Client: The target is the RNA polymerase alpha subunit C-terminal domain-containing protein from Paraburkholderia, and the binder is a nanobody. Residues are numbered sequentially along each chain.
Target sequence: MNGRVVEFERLESLGLPLRVENCLRSDGLWFIYELCERTEAELRTLRGMGDTSIRSIREALARRGLSLAQ
Starting nanobody: QVQLQESGGGLVQAGGSLRLSCAASGHTLSIYITGWFRQAPGKEREFVGAINLETGRASYADSVKDRFTISRDNAKNTVYLEMNNLKPEDTAVYYCAAQSKRPRRGRRSGSRWYWGQGTQVTVSS

Computed backbone of the complex, before any changes:
Amino acid sequence: MNGRVVEFERLESLGLPLRVENCLRSDGLWFIYELCERTEAELRTLRGMGDTSIRSIREALARRGLSLAQ
Amino acid sequence: QVQLQESGGGLVQAGGSLRLSCAASGHTLSIYITGWFRQAPGKEREFVGAINLETGRASYADSVKDRFTISRDNAKNTVYLEMNNLKPEDTAVYYCAAQSKRPRRGRRSGSRWYWGQGTQVTVSS
């Protein structure tokens, strides 16, 4: 049904922990599709973006049938 | 390479209307999306709405849905935000922002946002 990123769907609709959401927003991300363009390696360069945060991101994306870039 | 200039802000009574304009110049053919964002004192910047310049499809934050309308005039490289039934909580600096289709050169890939300087909208009760 919504197997692909909906245009303009906002990052906050993923229900991420506030700390993780704020980290992504501070890196200039506003929409889910922007997050899907990032690799795990790129995200890990952000302050505070470790194993727990990455897991929460992957889980949230997976609930929508989405993933980070390779 | 893209410059954005907002205009049309000001003081308006609650229940009133205002139209903001966002004129783009420079490398405007690369712009894919133009959006409106706002920031009230002491709050984080929030999404208001955006429009896909190729299709004309727009999306809005729930708080402004049915009161705000985004439209475009591609020939003038201008995007508009029509705000109706304004409320005191709509008071903020409004920014237009444009996103290029092309990924940024360098180590960061993905979308790039170009931001205007902002225009103040104040809604008095």

Consultant: Both the structures and the changes in binding discussed here are computed with a structure prediction model; none of it is measured in a lab.

Client: The first mutant changes three CDR3 residues: R104→L, G110→I and S111→T. Does this bring about stronger binding than that of the parent?

Consultant: Yes, much stronger predicted binding results, and all three mutations carry forward into the new parent. In the starting design R104 and G110 have no steady contact with the target, and S111 only brushes the target's E34 and E37. Now I110 packs against R38, T111 hydrogen-bonds to E37 through both backbone and side chain, and L104 grazes E42. Nearby, the binder's K101 gains a salt bridge with E37. One likely factor is that isoleucine offers a nonpolar surface that glycine lacks, but the mutations came together, so none can take the credit.

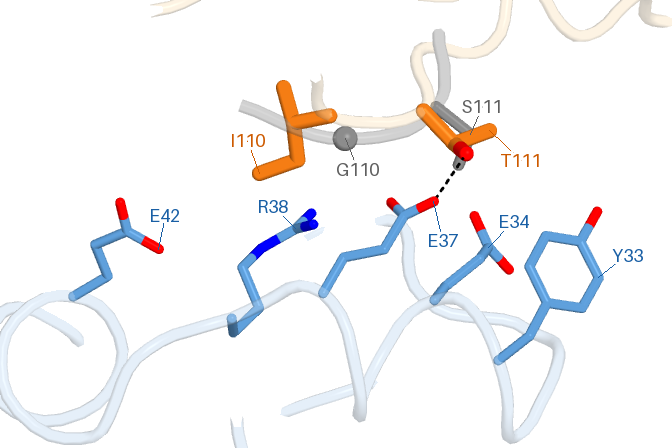
S111→T and G110→I near target residues Y33, E34, E37, R38 and E42, with old side chains in gray, new ones in orange and the target in blue. Only one of the repeated predictions is pictured each time, with dashes for its possible hydrogen bonds; the text counts only contacts that most of the models share.

Client: Next come A50→P and S59→A in CDR2, with L104→I in CDR3. Can you tell me whether binding gets worse or better?

Consultant: Worse, most likely, so the parent stays. A50 and S59 both rest on the target's F8. P50 keeps that contact and adds F31, A59 still sits on F8, and I104 touches E42 as lightly as leucine did. The one recorded loss is next door, where the binder's N52 no longer packs against E7. That is a thin explanation, and the three mutations can't be separated.

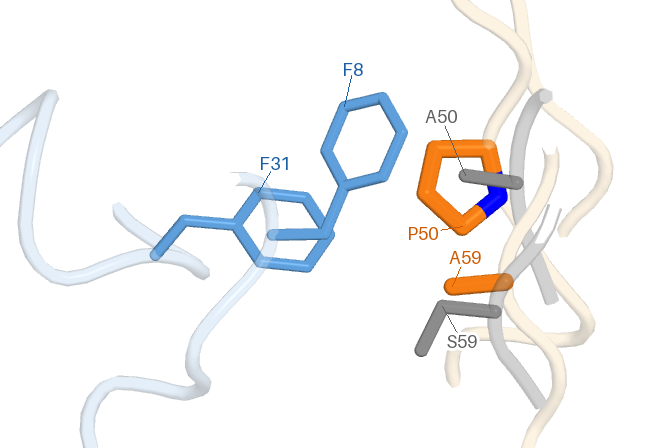
A50→P and S59→A beside target residues F8 and F31.

Client: Does S59→H, on its own, impair binding of this binder to the target?

Consultant: Yes, predicted binding is severely impaired, and the parent is kept. S59 is a small CDR2 residue lying against the target's F8. With histidine there, the model no longer settles on a trustworthy arrangement, so there are no new contacts to read. Histidine is much larger than serine, and crowding beside F8 is a reasonable inference. Since this mutation stands alone, the predicted loss belongs to it.

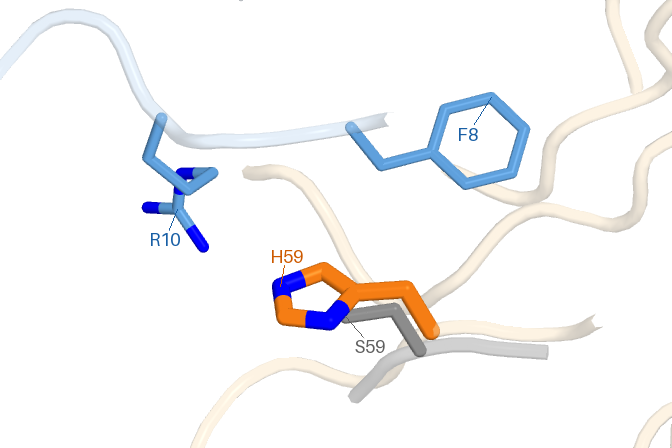
S59→H beside target residues F8 and R10.

Client: Is the combination of I33→L in CDR1, N52→R in CDR2, and R108→N and S109→V in CDR3 deleterious to binding?

Consultant: Yes, deleterious by prediction, and the parent is unchanged. L33 still packs on the target's F8, and R52 replaces asparagine's hydrogen bond to E7 with a salt bridge. The trouble shows in CDR3. R108 had bonded to the backbone of E37 and paired with E42, while N108 has no steady contact. V109 merely brushes E37, as serine did, and the bonds from K101 and T111 to E37 disappear too. Losing arginine's positive charge beside these acids probably hurts, though four mutations share the result.

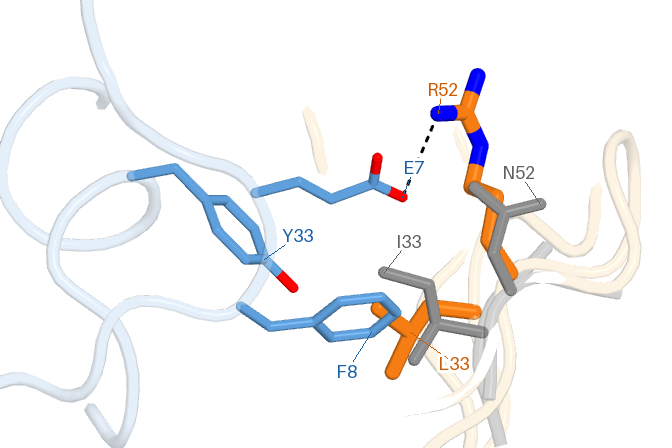
N52→R and I33→L near target residues E7, F8 and Y33.

Client: Now four CDR3 mutations: K101→G, S109→D, I110→W and T111→D. Could you advise me whether they weaken or strengthen the grip on the target?

Consultant: They weaken it greatly, according to the prediction, so the parent remains. There, K101 pairs with the target's E37, T111 hydrogen-bonds to it, S109 lies close by and I110 packs on R38. The mutant gives no reliable pose. A plausible reason is charge: a lysine is gone and two aspartates arrive near E37, which is itself negative. How much I110→W contributes is unknown.

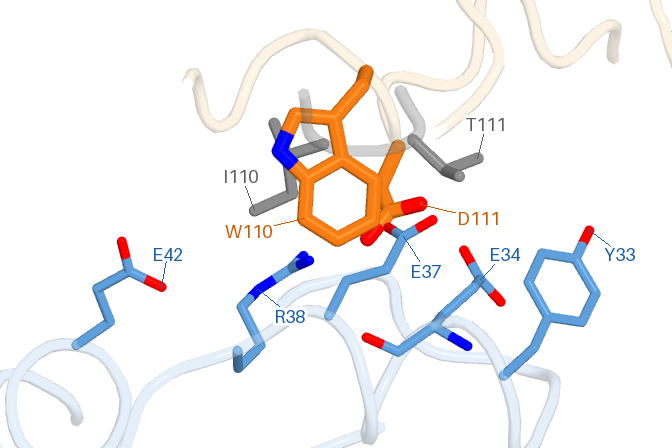
I110→W and T111→D laid onto the parent's pose, near target residues Y33, E34, E37, R38 and E42.

Client: Does the mutant with A50→Q and S59→L in CDR2, plus K101→Y and T111→V in CDR3, bind more strongly than the parent?

Consultant: No, predicted binding weakens sharply, and the parent holds. Its A50 and S59 lie on the target's F8, while K101 and T111 both bond to E37. No dependable pose comes back for the mutant. Valine lacks threonine's hydroxyl and so cannot repeat its side-chain hydrogen bond, which may be part of the problem. The larger CDR2 residues may matter as well; the group doesn't tell us.

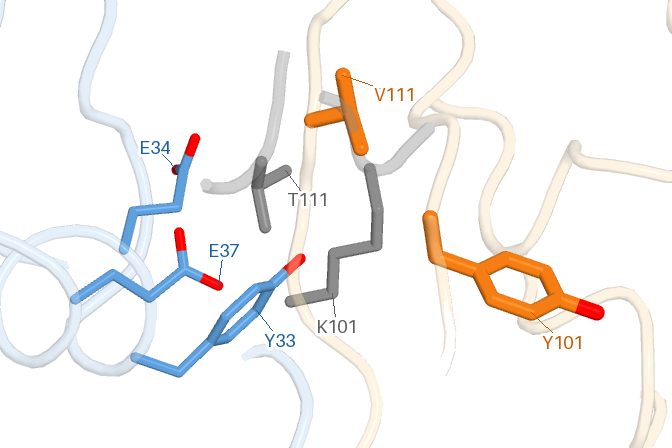
T111→V and K101→Y laid onto the parent's pose, near target residues Y33, E34 and E37.

Client: Take I110→H in CDR3 by itself. Does binding get worse or better?

Consultant: Worse, most likely, and the parent stands. I110 packs on the target's R38, whereas H110 has no steady contact. The effect spreads: N52 stops packing on E7, K101 loses its salt bridge with E37, and R108 loses its bond to that residue's backbone. The binder's I33 does gain contact with the target's Y33. Histidine is more polar than isoleucine, which probably suits this packing position less well.

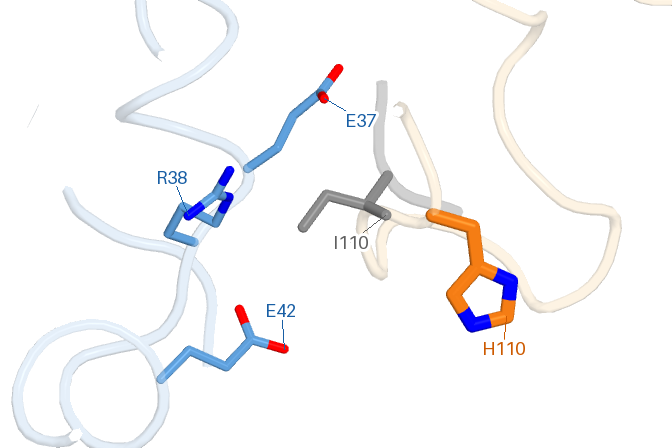
I110→H near target residues E37, R38 and E42.

Client: Does combining R57→H in CDR2 with Q99→L, L104→D and I110→R in CDR3 impair binding?

Consultant: Yes, the model predicts a severe loss, and the parent is retained. In it Q99 hydrogen-bonds to the target's Y33 and E34, I110 packs on R38, R57 brushes E7 and F8, and L104 brushes E42. The mutant's pose is too uncertain to interpret. Leucine cannot replace glutamine's side-chain hydrogen bonds, a likely contributor, but any of the four could be at fault.

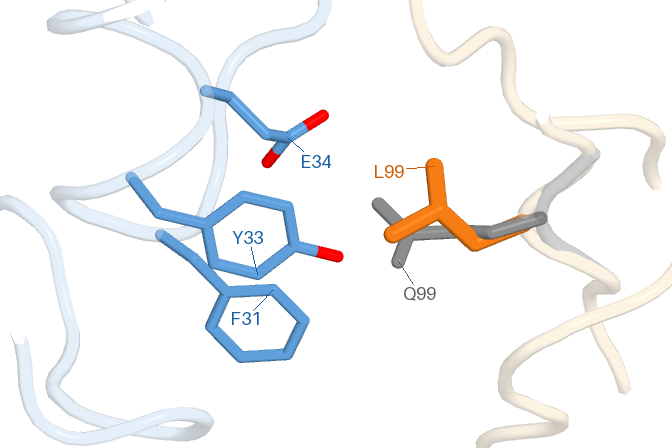
Q99→L near target residues F31, Y33 and E34.

Client: Is the set I33→M in CDR1, R57→S and S59→K in CDR2, and T111→I in CDR3 deleterious?

Consultant: Yes, strongly so by prediction; nothing carries forward. The parent's I33 and S59 pack on the target's F8, R57 touches E7 and F8 lightly, and T111 bonds to E37. No convincing pose emerges for the replacements. Isoleucine at 111 has no hydroxyl for the side-chain hydrogen bond, which may weaken the hold on E37. The share of each mutation stays unresolved.

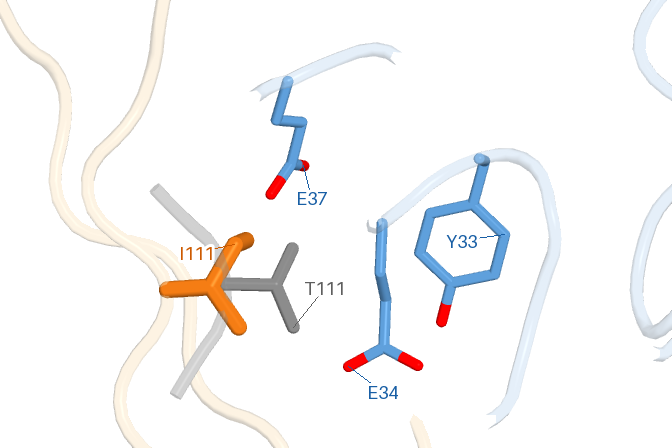
T111→I laid onto the parent's pose, near target residues Y33, E34 and E37.

Client: What about I33→M in CDR1, N52→D and R57→P in CDR2, and L104→T in CDR3? Do they weaken or strengthen the grip?

Consultant: They weaken it, with a large predicted drop, and the parent is kept. I33 rests on the target's F8, N52 hydrogen-bonds to E7, R57 lies near both, and L104 grazes E42. The mutant has no pose worth reading. Aspartate would put a negative charge beside the negative E7, and proline removes a positive one, so repulsion is a fair inference, not a proven cause.

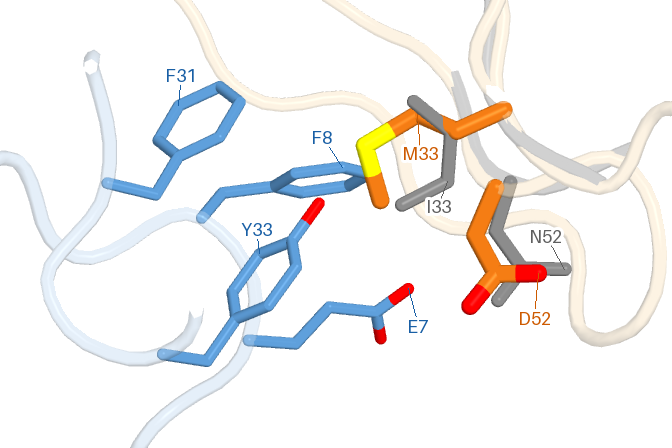
I33→M and N52→D laid onto the parent's pose, near target residues E7, F8, F31 and Y33.

Client: Does the mutant with A58→L in CDR2 and R108→Y, I110→E and W113→E in CDR3 bind more strongly than the parent?

Consultant: No, binding is predicted to weaken greatly, and the parent stays. Its W113 packs on the target's W30, F31 and E34 and also hydrogen-bonds to E34. R108 holds E37 and E42, I110 packs on R38, and A58 just touches F8. No trustworthy pose survives. The group trades an arginine and a large aromatic for tyrosine and glutamates near an acidic surface, so lost packing and charge repulsion both seem likely.

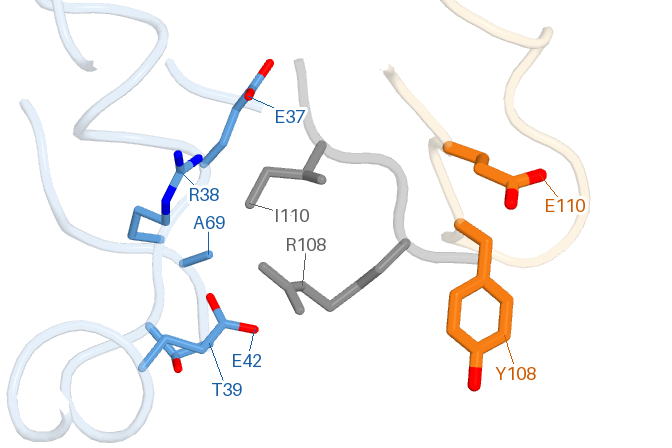
R108→Y and I110→E laid onto the parent's pose, near target residues E37, R38, T39, E42 and A69.

Client: Consider I51→L and A58→L in CDR2 with Q99→R and I110→L in CDR3. Is binding worse or better?

Consultant: Much worse, most likely, so the parent is unchanged. I51 and A58 only skim the target's F8, Q99 hydrogen-bonds to Y33 and E34, and I110 packs on R38. The mutant's pose can't be trusted. The contacts don't explain the size of this drop: two of the changes swap one nonpolar residue for a similar one, and arginine near E34 might have been expected to suit the charge.

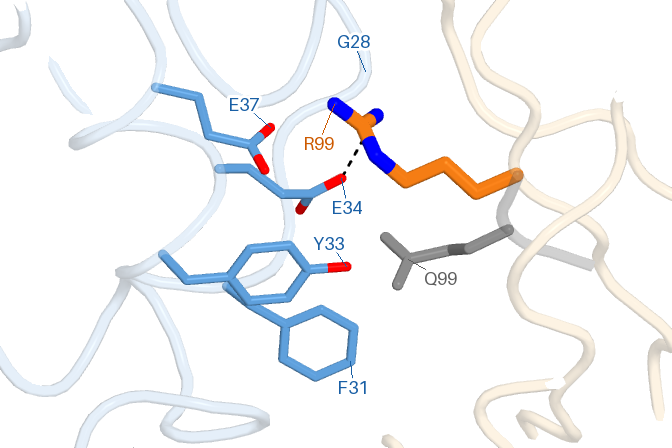
Q99→R near target residues G28, F31, Y33, E34 and E37.

Client: A50→S in CDR2 is a small change made alone. Does it impair binding?

Consultant: Yes, severely by prediction, and alanine is kept. A50 packs on the target's F8, and with serine the model loses a confident pose. Serine adds a polar hydroxyl where a nonpolar methyl met an aromatic ring, which may be unfavorable. Even so, that hardly accounts for so large a drop.

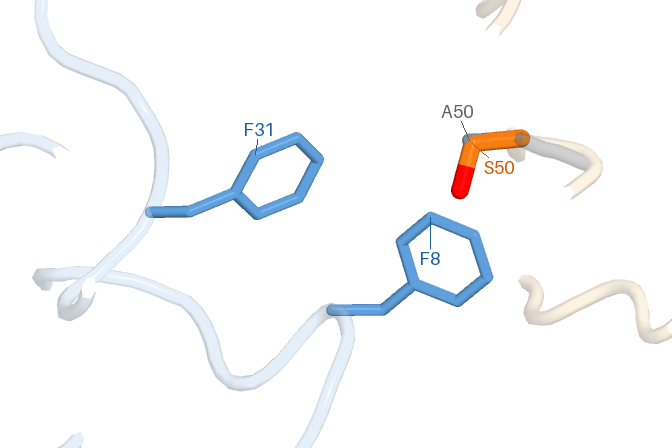
A50→S laid onto the parent's pose, near target residues F8 and F31.

Client: Are I51→L, A58→V and S59→L in CDR2, together with L104→R in CDR3, deleterious to binding?

Consultant: Yes, markedly deleterious by prediction, and the parent remains. Here a pose can be read. L51 and V58 still skim the target's F8, and L59 packs on F8 and also R10. R104 has no steady contact, where leucine brushed E42, and K101 loses its salt bridge with E37. Putting another positive charge in the same loop as K101 might disturb that pairing, but the contacts explain only part of the fall.

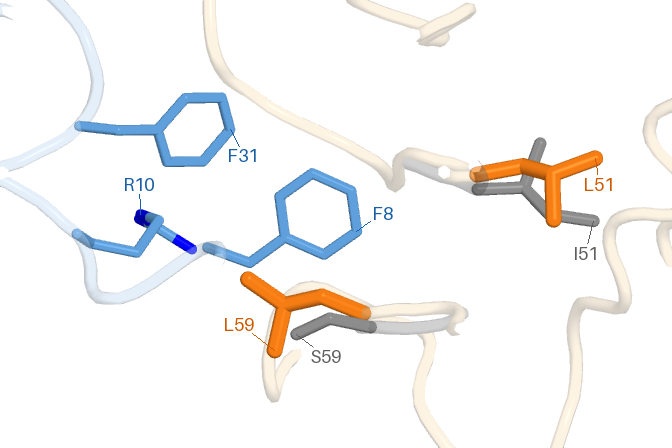
S59→L and I51→L near target residues F8, R10 and F31.

Client: Does R102→V in CDR3, made alone, weaken or strengthen the grip?

Consultant: It strengthens it, the model predicts, and V102 joins the parent. Neither arginine nor valine touches the target steadily at this position. The recorded gain is indirect: the binder's Q99 now also packs on the target's F31. Why a residue without contacts should help is not clear from the structure.

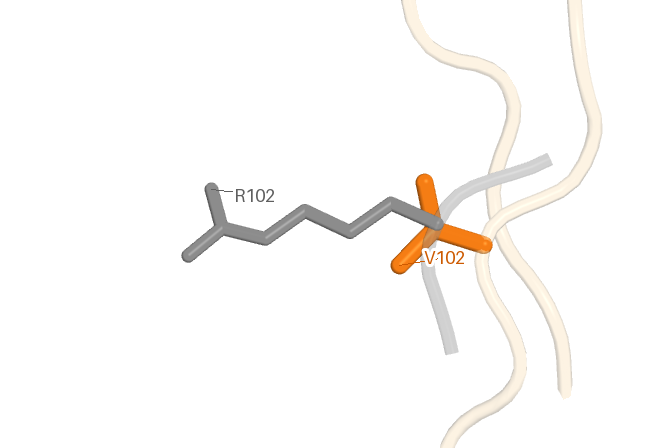
R102→V in CDR3, with no target residue close enough to be drawn.

Client: With that parent, does the mutant carrying I51→N and N52→I in CDR2 plus S109→R and I110→L in CDR3 bind more strongly?

Consultant: No, predicted binding weakens greatly, and the parent with V102 stays. The whole pose shifts. R109 gains salt bridges with the target's E37 and E42, and L110 packs on Y33, but R108 gives up its own bonds to those same two acids. N51 still only skims F8. I52 packs on F8 but loses the hydrogen bond to E7, as expected for a side chain that cannot form one. The new charge pairs evidently don't make up for the rest.

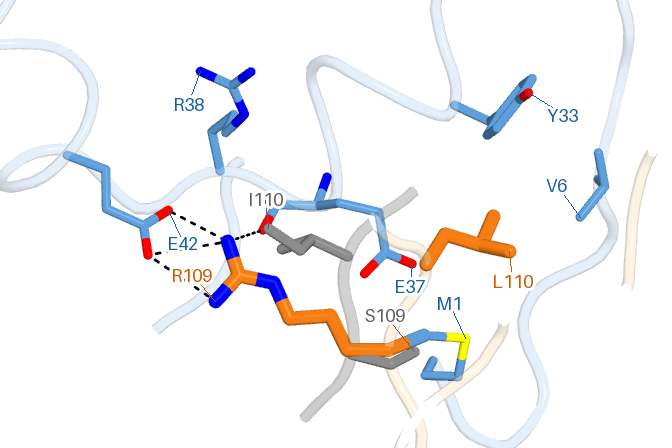
S109→R and I110→L near target residues M1, V6, Y33, E37, R38 and E42.

Client: Next, I33→L in CDR1, A58→T in CDR2, and Q99→N and K101→Y in CDR3. Is binding worse or better?

Consultant: Better, most likely, and all four mutations carry forward. L33 packs on the target's F8, F31 and Y33, where isoleucine met only F8. T58 still just skims F8. N99 keeps a hydrogen bond to Y33 but loses the one to E34, and Y101 gives up lysine's salt bridge with E37. Around them, the binder's Y32 reaches Y33, R57 packs on F8 and I110 packs on E37, while W113 drops a bond to the backbone of G28. Wider nonpolar contact at 33 may outweigh the losses, though the group cannot prove it.

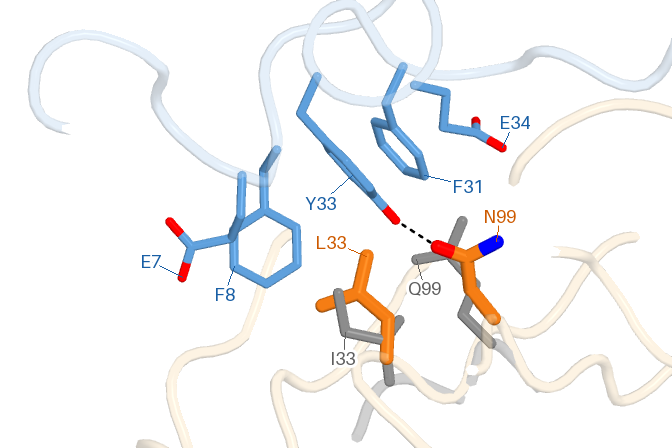
Q99→N and I33→L near target residues E7, F8, F31, Y33 and E34.

Client: Which design is best overall, and what does this target want from a binder?

Consultant: That latest mutant is the best overall. It differs from the start by I33→L, A58→T, Q99→N, K101→Y, R102→V, R104→L, G110→I and S111→T. Its binding is predicted to be far stronger than the starting design's, with moderate confidence in the interface.
Final nanobody: QVQLQESGGGLVQAGGSLRLSCAASGHTLSIYLTGWFRQAPGKEREFVGAINLETGRTSYADSVKDRFTISRDNAKNTVYLEMNNLKPEDTAVYYCAANSYVPLRGRRSITRWYWGQGTQVTVSS

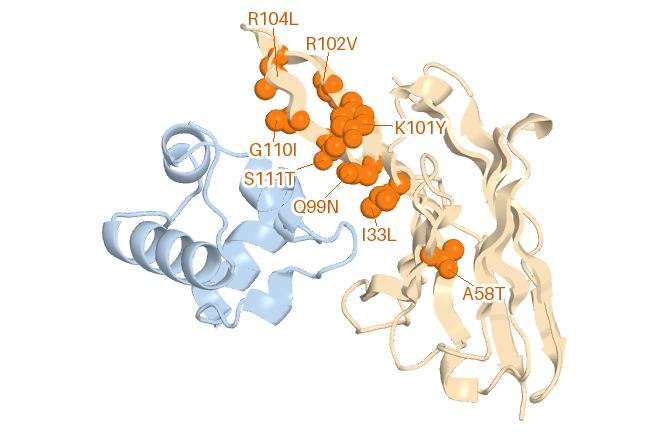
The whole final complex, target pale blue and binder pale orange, with side chains that differ from the start shown as orange spheres.

Consultant: The predictions favor a binder that covers the target's aromatic patch and answers its acids. Around F8, they favor small residues at 50 and 59: serine at 50 and histidine at 59 each do great harm alone, and no other replacement there appears in an improved mutant. Position 33 wants a nonpolar side chain. Leucine is in the final design, although it also appeared in a weaker group, and methionine appeared only in failing ones.

W113, with the framework's F37 and F47, covers W30 and F31, so a large aromatic looks worth keeping at 113. Facing E37 and E42, the model favors arginine at 108 and threonine at 111, whose backbone and side chain both bond to E37. N52 and R57 answer E7. At 99, a side chain able to hydrogen-bond to Y33 seems useful, and asparagine serves in the final design. At 110, isoleucine is favored over histidine, the only replacement tested there alone.

What to avoid, with less certainty, is acidic residues near E7, E34, E37 and E42: every mutant that added one did far worse, but always alongside other mutations. Extra positive charge is no sure remedy either, since arginine at 109 gained salt bridges in a mutant that still lost badly, and the final design does without K101's.